This site posed the problem of covering a greasy surface while also satisfying the charges around it. The target, a DUF4154 domain-containing protein from Methylococcaceae, offered aliphatic and aromatic side chains on neighbouring helices, interspersed with arginine and lysine and bordered by a strand. The starting binder was a helical miniprotein of 76 residues. All structures and binding effects described here were computed, not measured.

Target sequence: MHTKQVLCFLAKTVMVLSMILQPSYALDQRELTIKAAYLFRFSLFAEWPETSLKSVDMVFCIAGDEKITQILKDVLKGRQRNQQAITVTKVKPKDDLSICHLLYIPQTSALTEHFLNAVQNRPILTVGESDVFLHQDGMIYLFKKDNRIRFAINQDAAQLANLNLRAQLLKLAEQP

Starting binder sequence: MSEEEEFAEELLERFKEIVKMALQHEDMTEEDAEFLKEWAELFLELIKDPEIRKKYEKKFDELIEEYVEKIKKKKQ

Every edit was made in the binder, and each variant was compared with the working design, the best one up to that point.

## Round 1: E17D and L46A

E17D and L46A together were predicted to bind worse. E17, in helix 1, had only grazed target R148 and R150, while L46, in helix 2, had rested against target T33. Both edits shortened a side chain, which may have put those partners out of reach. The variant had no reliable docked structure, however, so the cause remained uncertain.

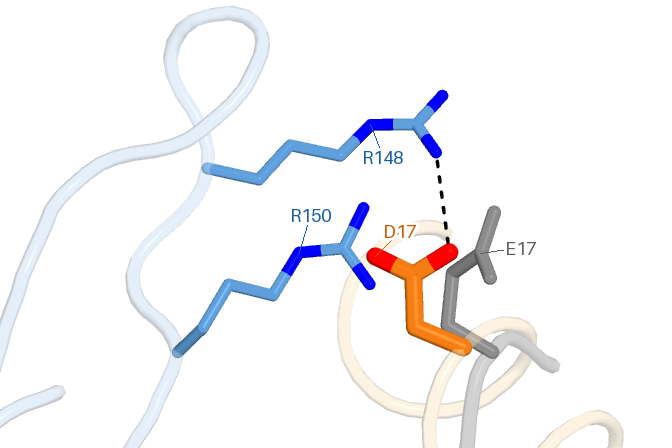
E17D near target R148 and R150, with the old side chain in gray, the new one in orange and target residues in blue. Dashes in these pictures mark polar contacts in a single prediction; the text counts only contacts that most of the models share.

## Round 2: F35Y and L46F

The pair F35Y and L46F was expected to reduce affinity. F35, in helix 2, had lain against target F45, Q168 and L172, a largely nonpolar setting where a tyrosine hydroxyl might lack a partner. The other edit put a rigid ring where leucine had met target T33. Again the binder could not be placed with confidence, and neither edit could be singled out.

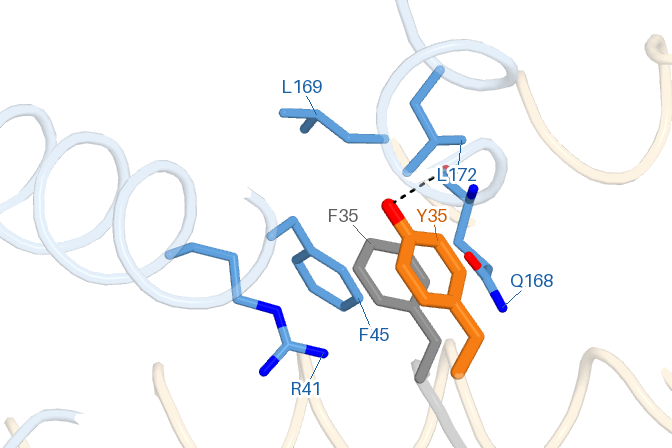
F35Y with target R41, F45, Q168, L169 and L172.

## Round 3: M21K and D61S

M21K with D61S gave a predicted gain. In helix 1, K21 touched target L172 and E174 as methionine had, and position 61, in helix 3, made no lasting target contact in either form. Binder F35 added packing against target R41 and a hydrogen bond to it from its own backbone.

Lysine plausibly suited a spot between a leucine and a glutamate, since it carries a positive charge on a hydrocarbon stem. No salt bridge to target E174 appeared at this stage, though, and the credit could not be divided. Both edits entered the working design.

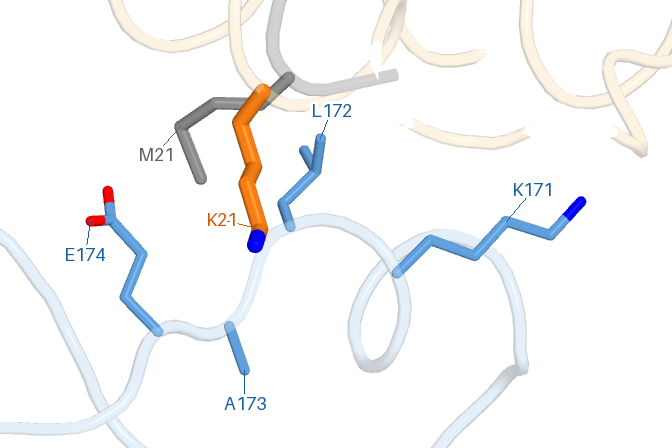
M21K with target K171, L172, A173 and E174.

## Round 4: L11F

L11F was predicted to bind far worse. L11, in helix 1, had packed against target I34, and the phenylalanine variant yielded no dependable model of the complex. A ring may have been too bulky for a space that leucine already filled, but no new contacts were available to confirm this.

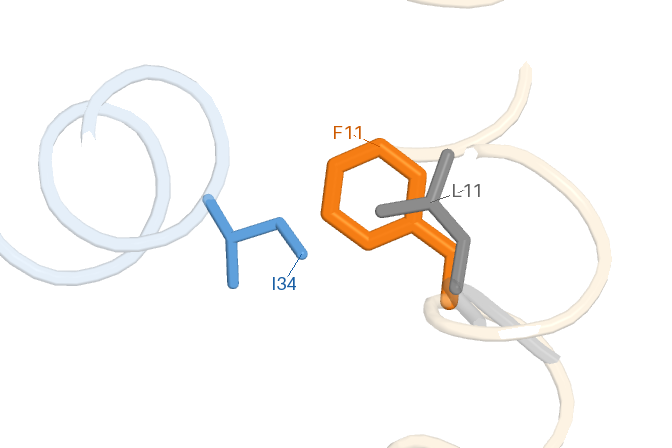
L11F beside target I34, with the variant laid onto the earlier design's pose.

## Round 5: D27E

D27E brought a large predicted loss. D27, in the loop between helices 1 and 2, had held target K171 through both a backbone hydrogen bond and a salt bridge. Glutamate preserved the charge but added a methylene group, which may have upset the loop's geometry. This reading was tentative because the variant's binding position was unresolved.

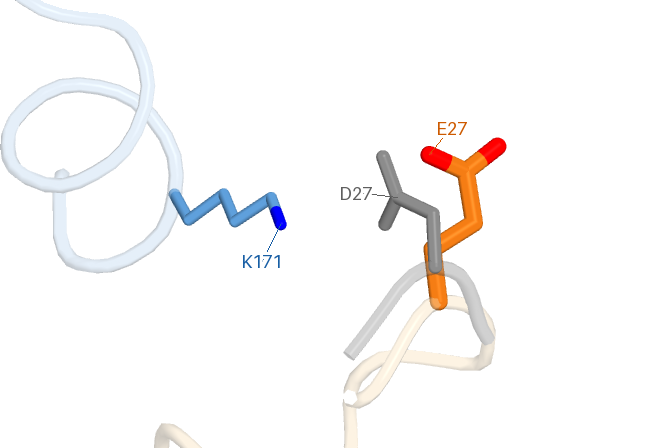
D27E beside target K171.

## Round 6: K16E and I18L

With K16E and I18L, the design was expected to be a stronger binder. Both sites lay in helix 1. Position 16 had no persistent target contact before or after, and position 18 stayed against target L172, so the contacts did not explain the gain. Leucine generally favors a helix more than isoleucine does, and a more negative binder might suit this basic site. Both edits were carried forward.

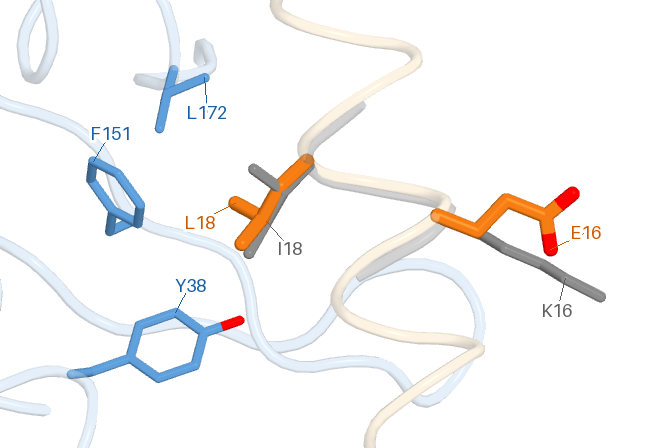
I18L and K16E, with target Y38, F151 and L172.

## Round 7: L18V and F43I

L18V combined with F43I was expected to reduce affinity sharply. V18 still reached target L172, but I43, in helix 2, lost the phenylalanine's packing on target A37 and Y38 and merely brushed R41. Binder E6 and E10 lost their salt bridges to target R30, and E10 also left target I34, although binder E3 gained a backbone hydrogen bond to that arginine. The smaller, beta-branched residues may have underfilled the interface and let helix 1 shift.

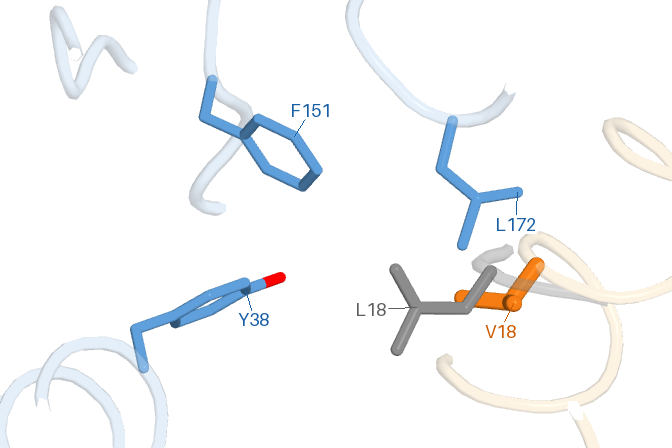
L18V with target Y38, F151 and L172.

## Round 8: H25Y

H25Y was predicted to bind worse. Like histidine, tyrosine at this loop position lay against target K171 and hydrogen-bonded to its backbone. The unchanged contacts left the loss unexplained, though the longer side chain may have fitted less comfortably.

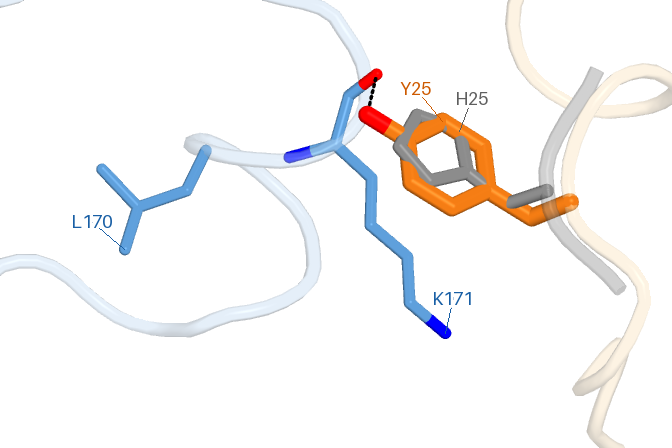
H25Y with target L170 and K171.

## Round 9: H25Q and D32W

H25Q and D32W were expected to make a much weaker binder. Q25 still touched target K171 but lost the hydrogen bond to its backbone. In helix 2, W32 spread over target Q168, K171 and L172, at the price of the aspartate's salt bridge to K171.

Binder D27 and F35 lost their backbone hydrogen bonds, and K21 left target E174. Binder E38 gained a backbone hydrogen bond to target R41 and a salt bridge to target R166. These additions apparently could not offset the dismantled polar network around target K171.

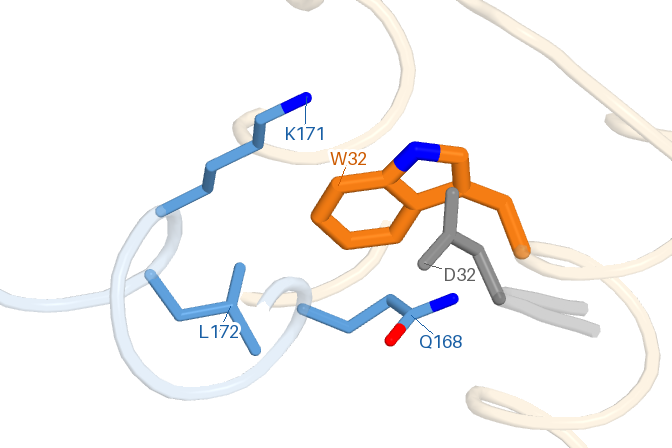
D32W with target Q168, K171 and L172.

## Round 10: L42H

L42H resulted in a predicted loss. L42, in helix 2, had packed against target A37, F40 and R41. Histidine retained F40 and R41 and added a hydrogen bond to the arginine, but lost A37. The new bond probably did not repay the cost of placing a polar ring on a hydrophobic patch.

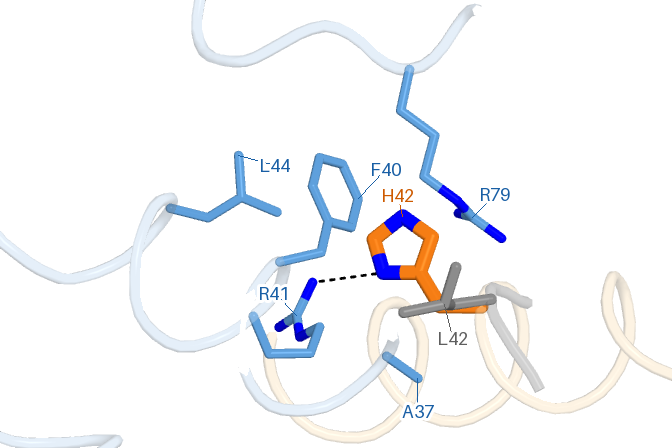
L42H with target A37, F40, R41, L44 and R79.

## Round 11: A22L

A22L was expected to reduce affinity. A22, in helix 1, had scarcely reached target L172, whereas leucine packed against both K171 and L172. Meanwhile, binder D32 lost its packing on target K171, and binder F35 lost its backbone hydrogen bond to target R41. The extra bulk seemed to displace existing contacts, so the apparent gap may not have been usable space.

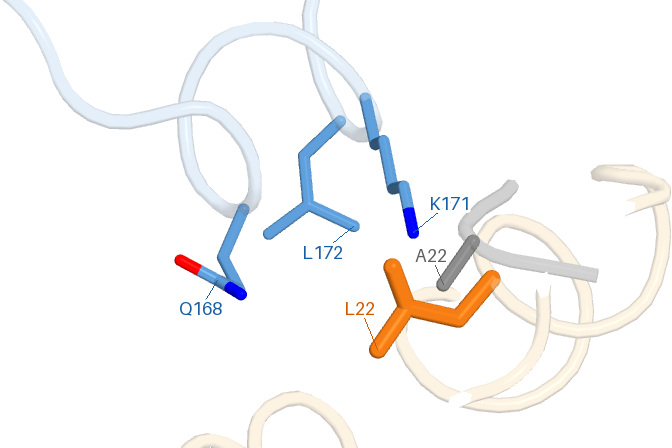
A22L with target Q168, K171 and L172.

## Round 12: L46F

On its own, L46F was predicted to bind worse. The ring kept leucine's contact with target T33 and extended to A37, V75 and R79, so the contacts gave no obvious reason for the loss. Phenylalanine may have fitted only with strain. The result suggested that this edit had contributed to the predicted loss in round 2, without showing whether F35Y had too.

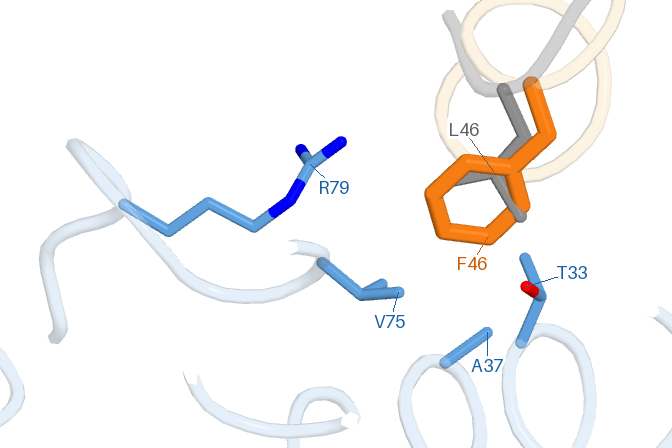
L46F with target T33, A37, V75 and R79.

## Round 13: R14Q

R14Q was expected to enhance affinity greatly. In the working design, R14 of helix 1 had simply rested on target I149. Glutamine kept that contact, packed on target Y38, and formed hydrogen bonds to Y38 and to the backbone of I149. Binder K21 also gained a salt bridge with target E174, although binder E17 came close to that same negative charge.

A neutral amide can both donate and accept hydrogen bonds, which probably let it link the target's helix and strand. Removing a positive charge near the strand's arginines may also have helped. R14Q joined the working design.

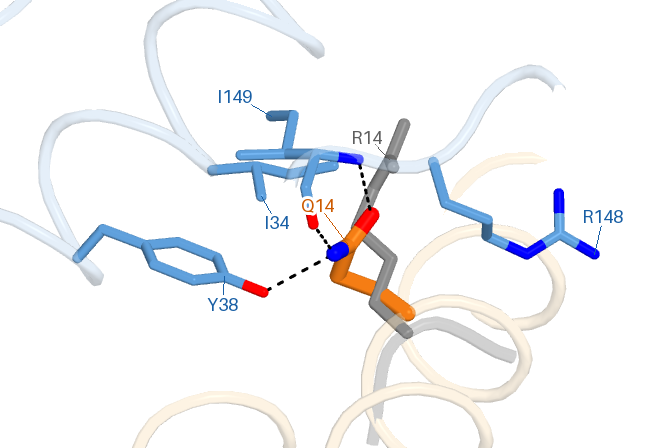
R14Q with target I34, Y38, R148 and I149.

## Round 14: Q14E and W39F

Q14E with W39F was expected to give a weaker binder. E14 preserved the hydrogen bonds to target Y38 and the I149 backbone, and packed on I34, R148 and I149 but no longer on Y38. In helix 2, tryptophan had spanned target Y38, R41, L169 and L172, while F39 reached only Y38 and R41. Binder F43 gained packing on target Y38, but binder E10 left target I34 and F35 lost its backbone hydrogen bond.

Uncovering the target leucines was a plausible cause, as was partly burying a charge at position 14. The paired edits could not distinguish these possibilities.

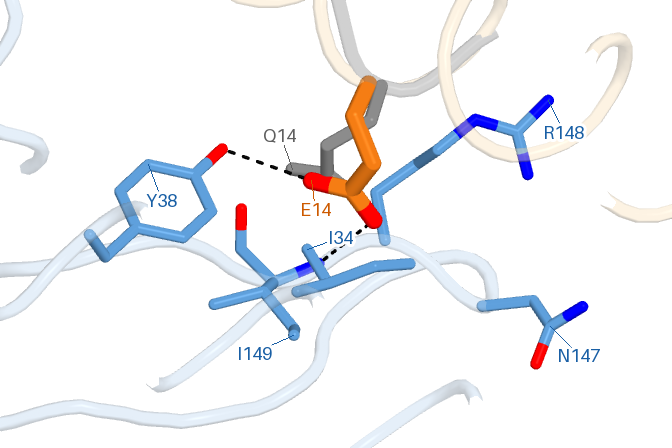
Q14E with target I34, Y38, N147, R148 and I149.

## Round 15: D32W

D32W alone produced a predicted loss. Tryptophan again traded the salt bridge with target K171 for packing on Q168, K171 and L172. Binder D27 lost its backbone hydrogen bond to that lysine, and binder F35 came away from target R41 and L169. With the edit now isolated, a small acid appeared more useful here than a broad ring that disturbed its neighbours.

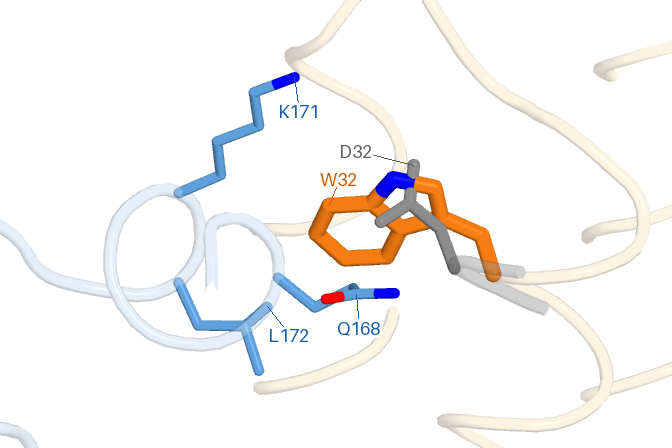
D32W with target Q168, K171 and L172.

## Round 16: H25Y and W39L

H25Y together with W39L was predicted to bind much worse. Y25 again preserved the contacts with target K171. L39 kept only target R41, giving up Y38, L169 and L172. Since H25Y alone had caused a smaller predicted loss in an earlier design, removing the broad indole ring probably added to the damage.

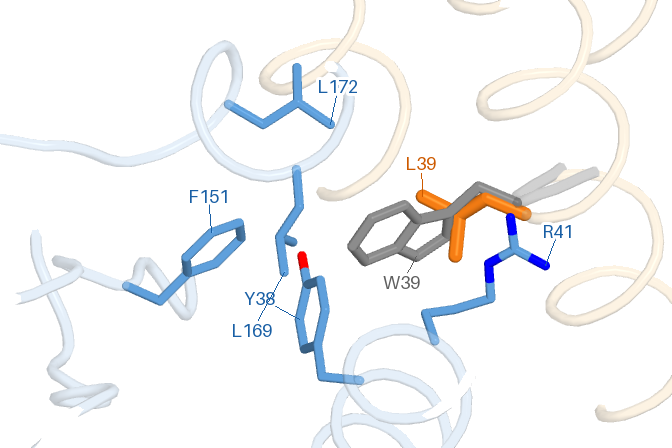
W39L with target Y38, R41, F151, L169 and L172.

## Round 17: F35L

F35L was predicted to bind about as well as the working design. Leucine retained the backbone hydrogen bond to target R41 and the packing on F45 and Q168, but no longer packed on R41, L169 or L172. Binder W39 gained contact with target F45, perhaps compensating, while binder K21 approached the like charge of target R150. The edit was not kept.

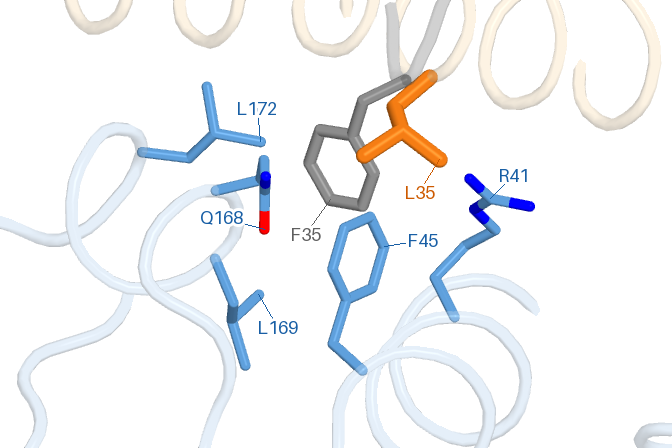
F35L with target R41, F45, Q168, L169 and L172.

## The final design and what the predictions favored

The best design overall came from round 13 and carried R14Q, K16E, I18L, M21K and D61S. It was predicted to bind far better than the start, with a confidently modelled interface.

Final binder sequence: MSEEEEFAEELLEQFEELVKKALQHEDMTEEDAEFLKEWAELFLELIKDPEIRKKYEKKFSELIEEYVEKIKKKKQ

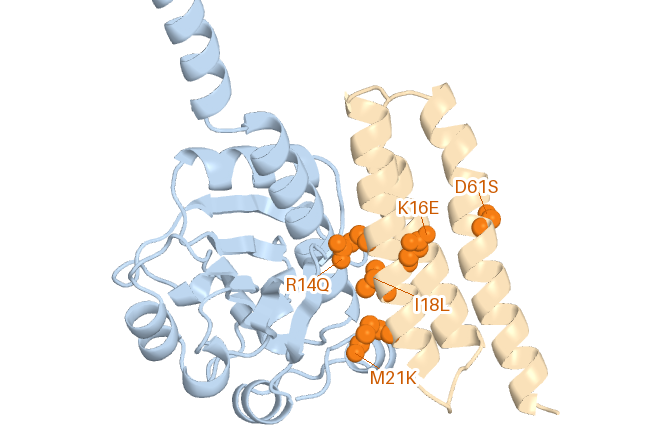
The final complex, with the target in pale blue, the binder in pale orange and side chains that differ from the start as orange spheres.

The predictions favored a closely fitted hydrophobic centre. Binder F7 and L11 covered target I34, binder L18 met target L172, and binder L42, F43 and L46 lined the target helix around T33 and A37. Position 39 appeared to need tryptophan's reach from target Y38 to L169 and L172, although it was never edited alone. Position 35 accepted either phenylalanine or leucine.

Around that centre, the predictions favored precisely placed polar groups. The clearest was glutamine at binder position 14, hydrogen-bonded to target Y38 and the I149 backbone. Binder H25, D27 and D32 held target K171, and binder K21 paired with target E174. The binder's glutamates met the target's arginines: E6 and E10 with R30, E17 with R150, E38 with R41, and E45 with R79.

The changes to avoid, by these predictions, were added bulk at binder positions 11, 22, 25, 32 and 46, a longer acid at 27, a polar ring at 42, and shrinking 18 and 43 together. Touching more of the target was not enough, and the favored side chains were those that fitted while preserving the surrounding hydrogen bonds and salt bridges.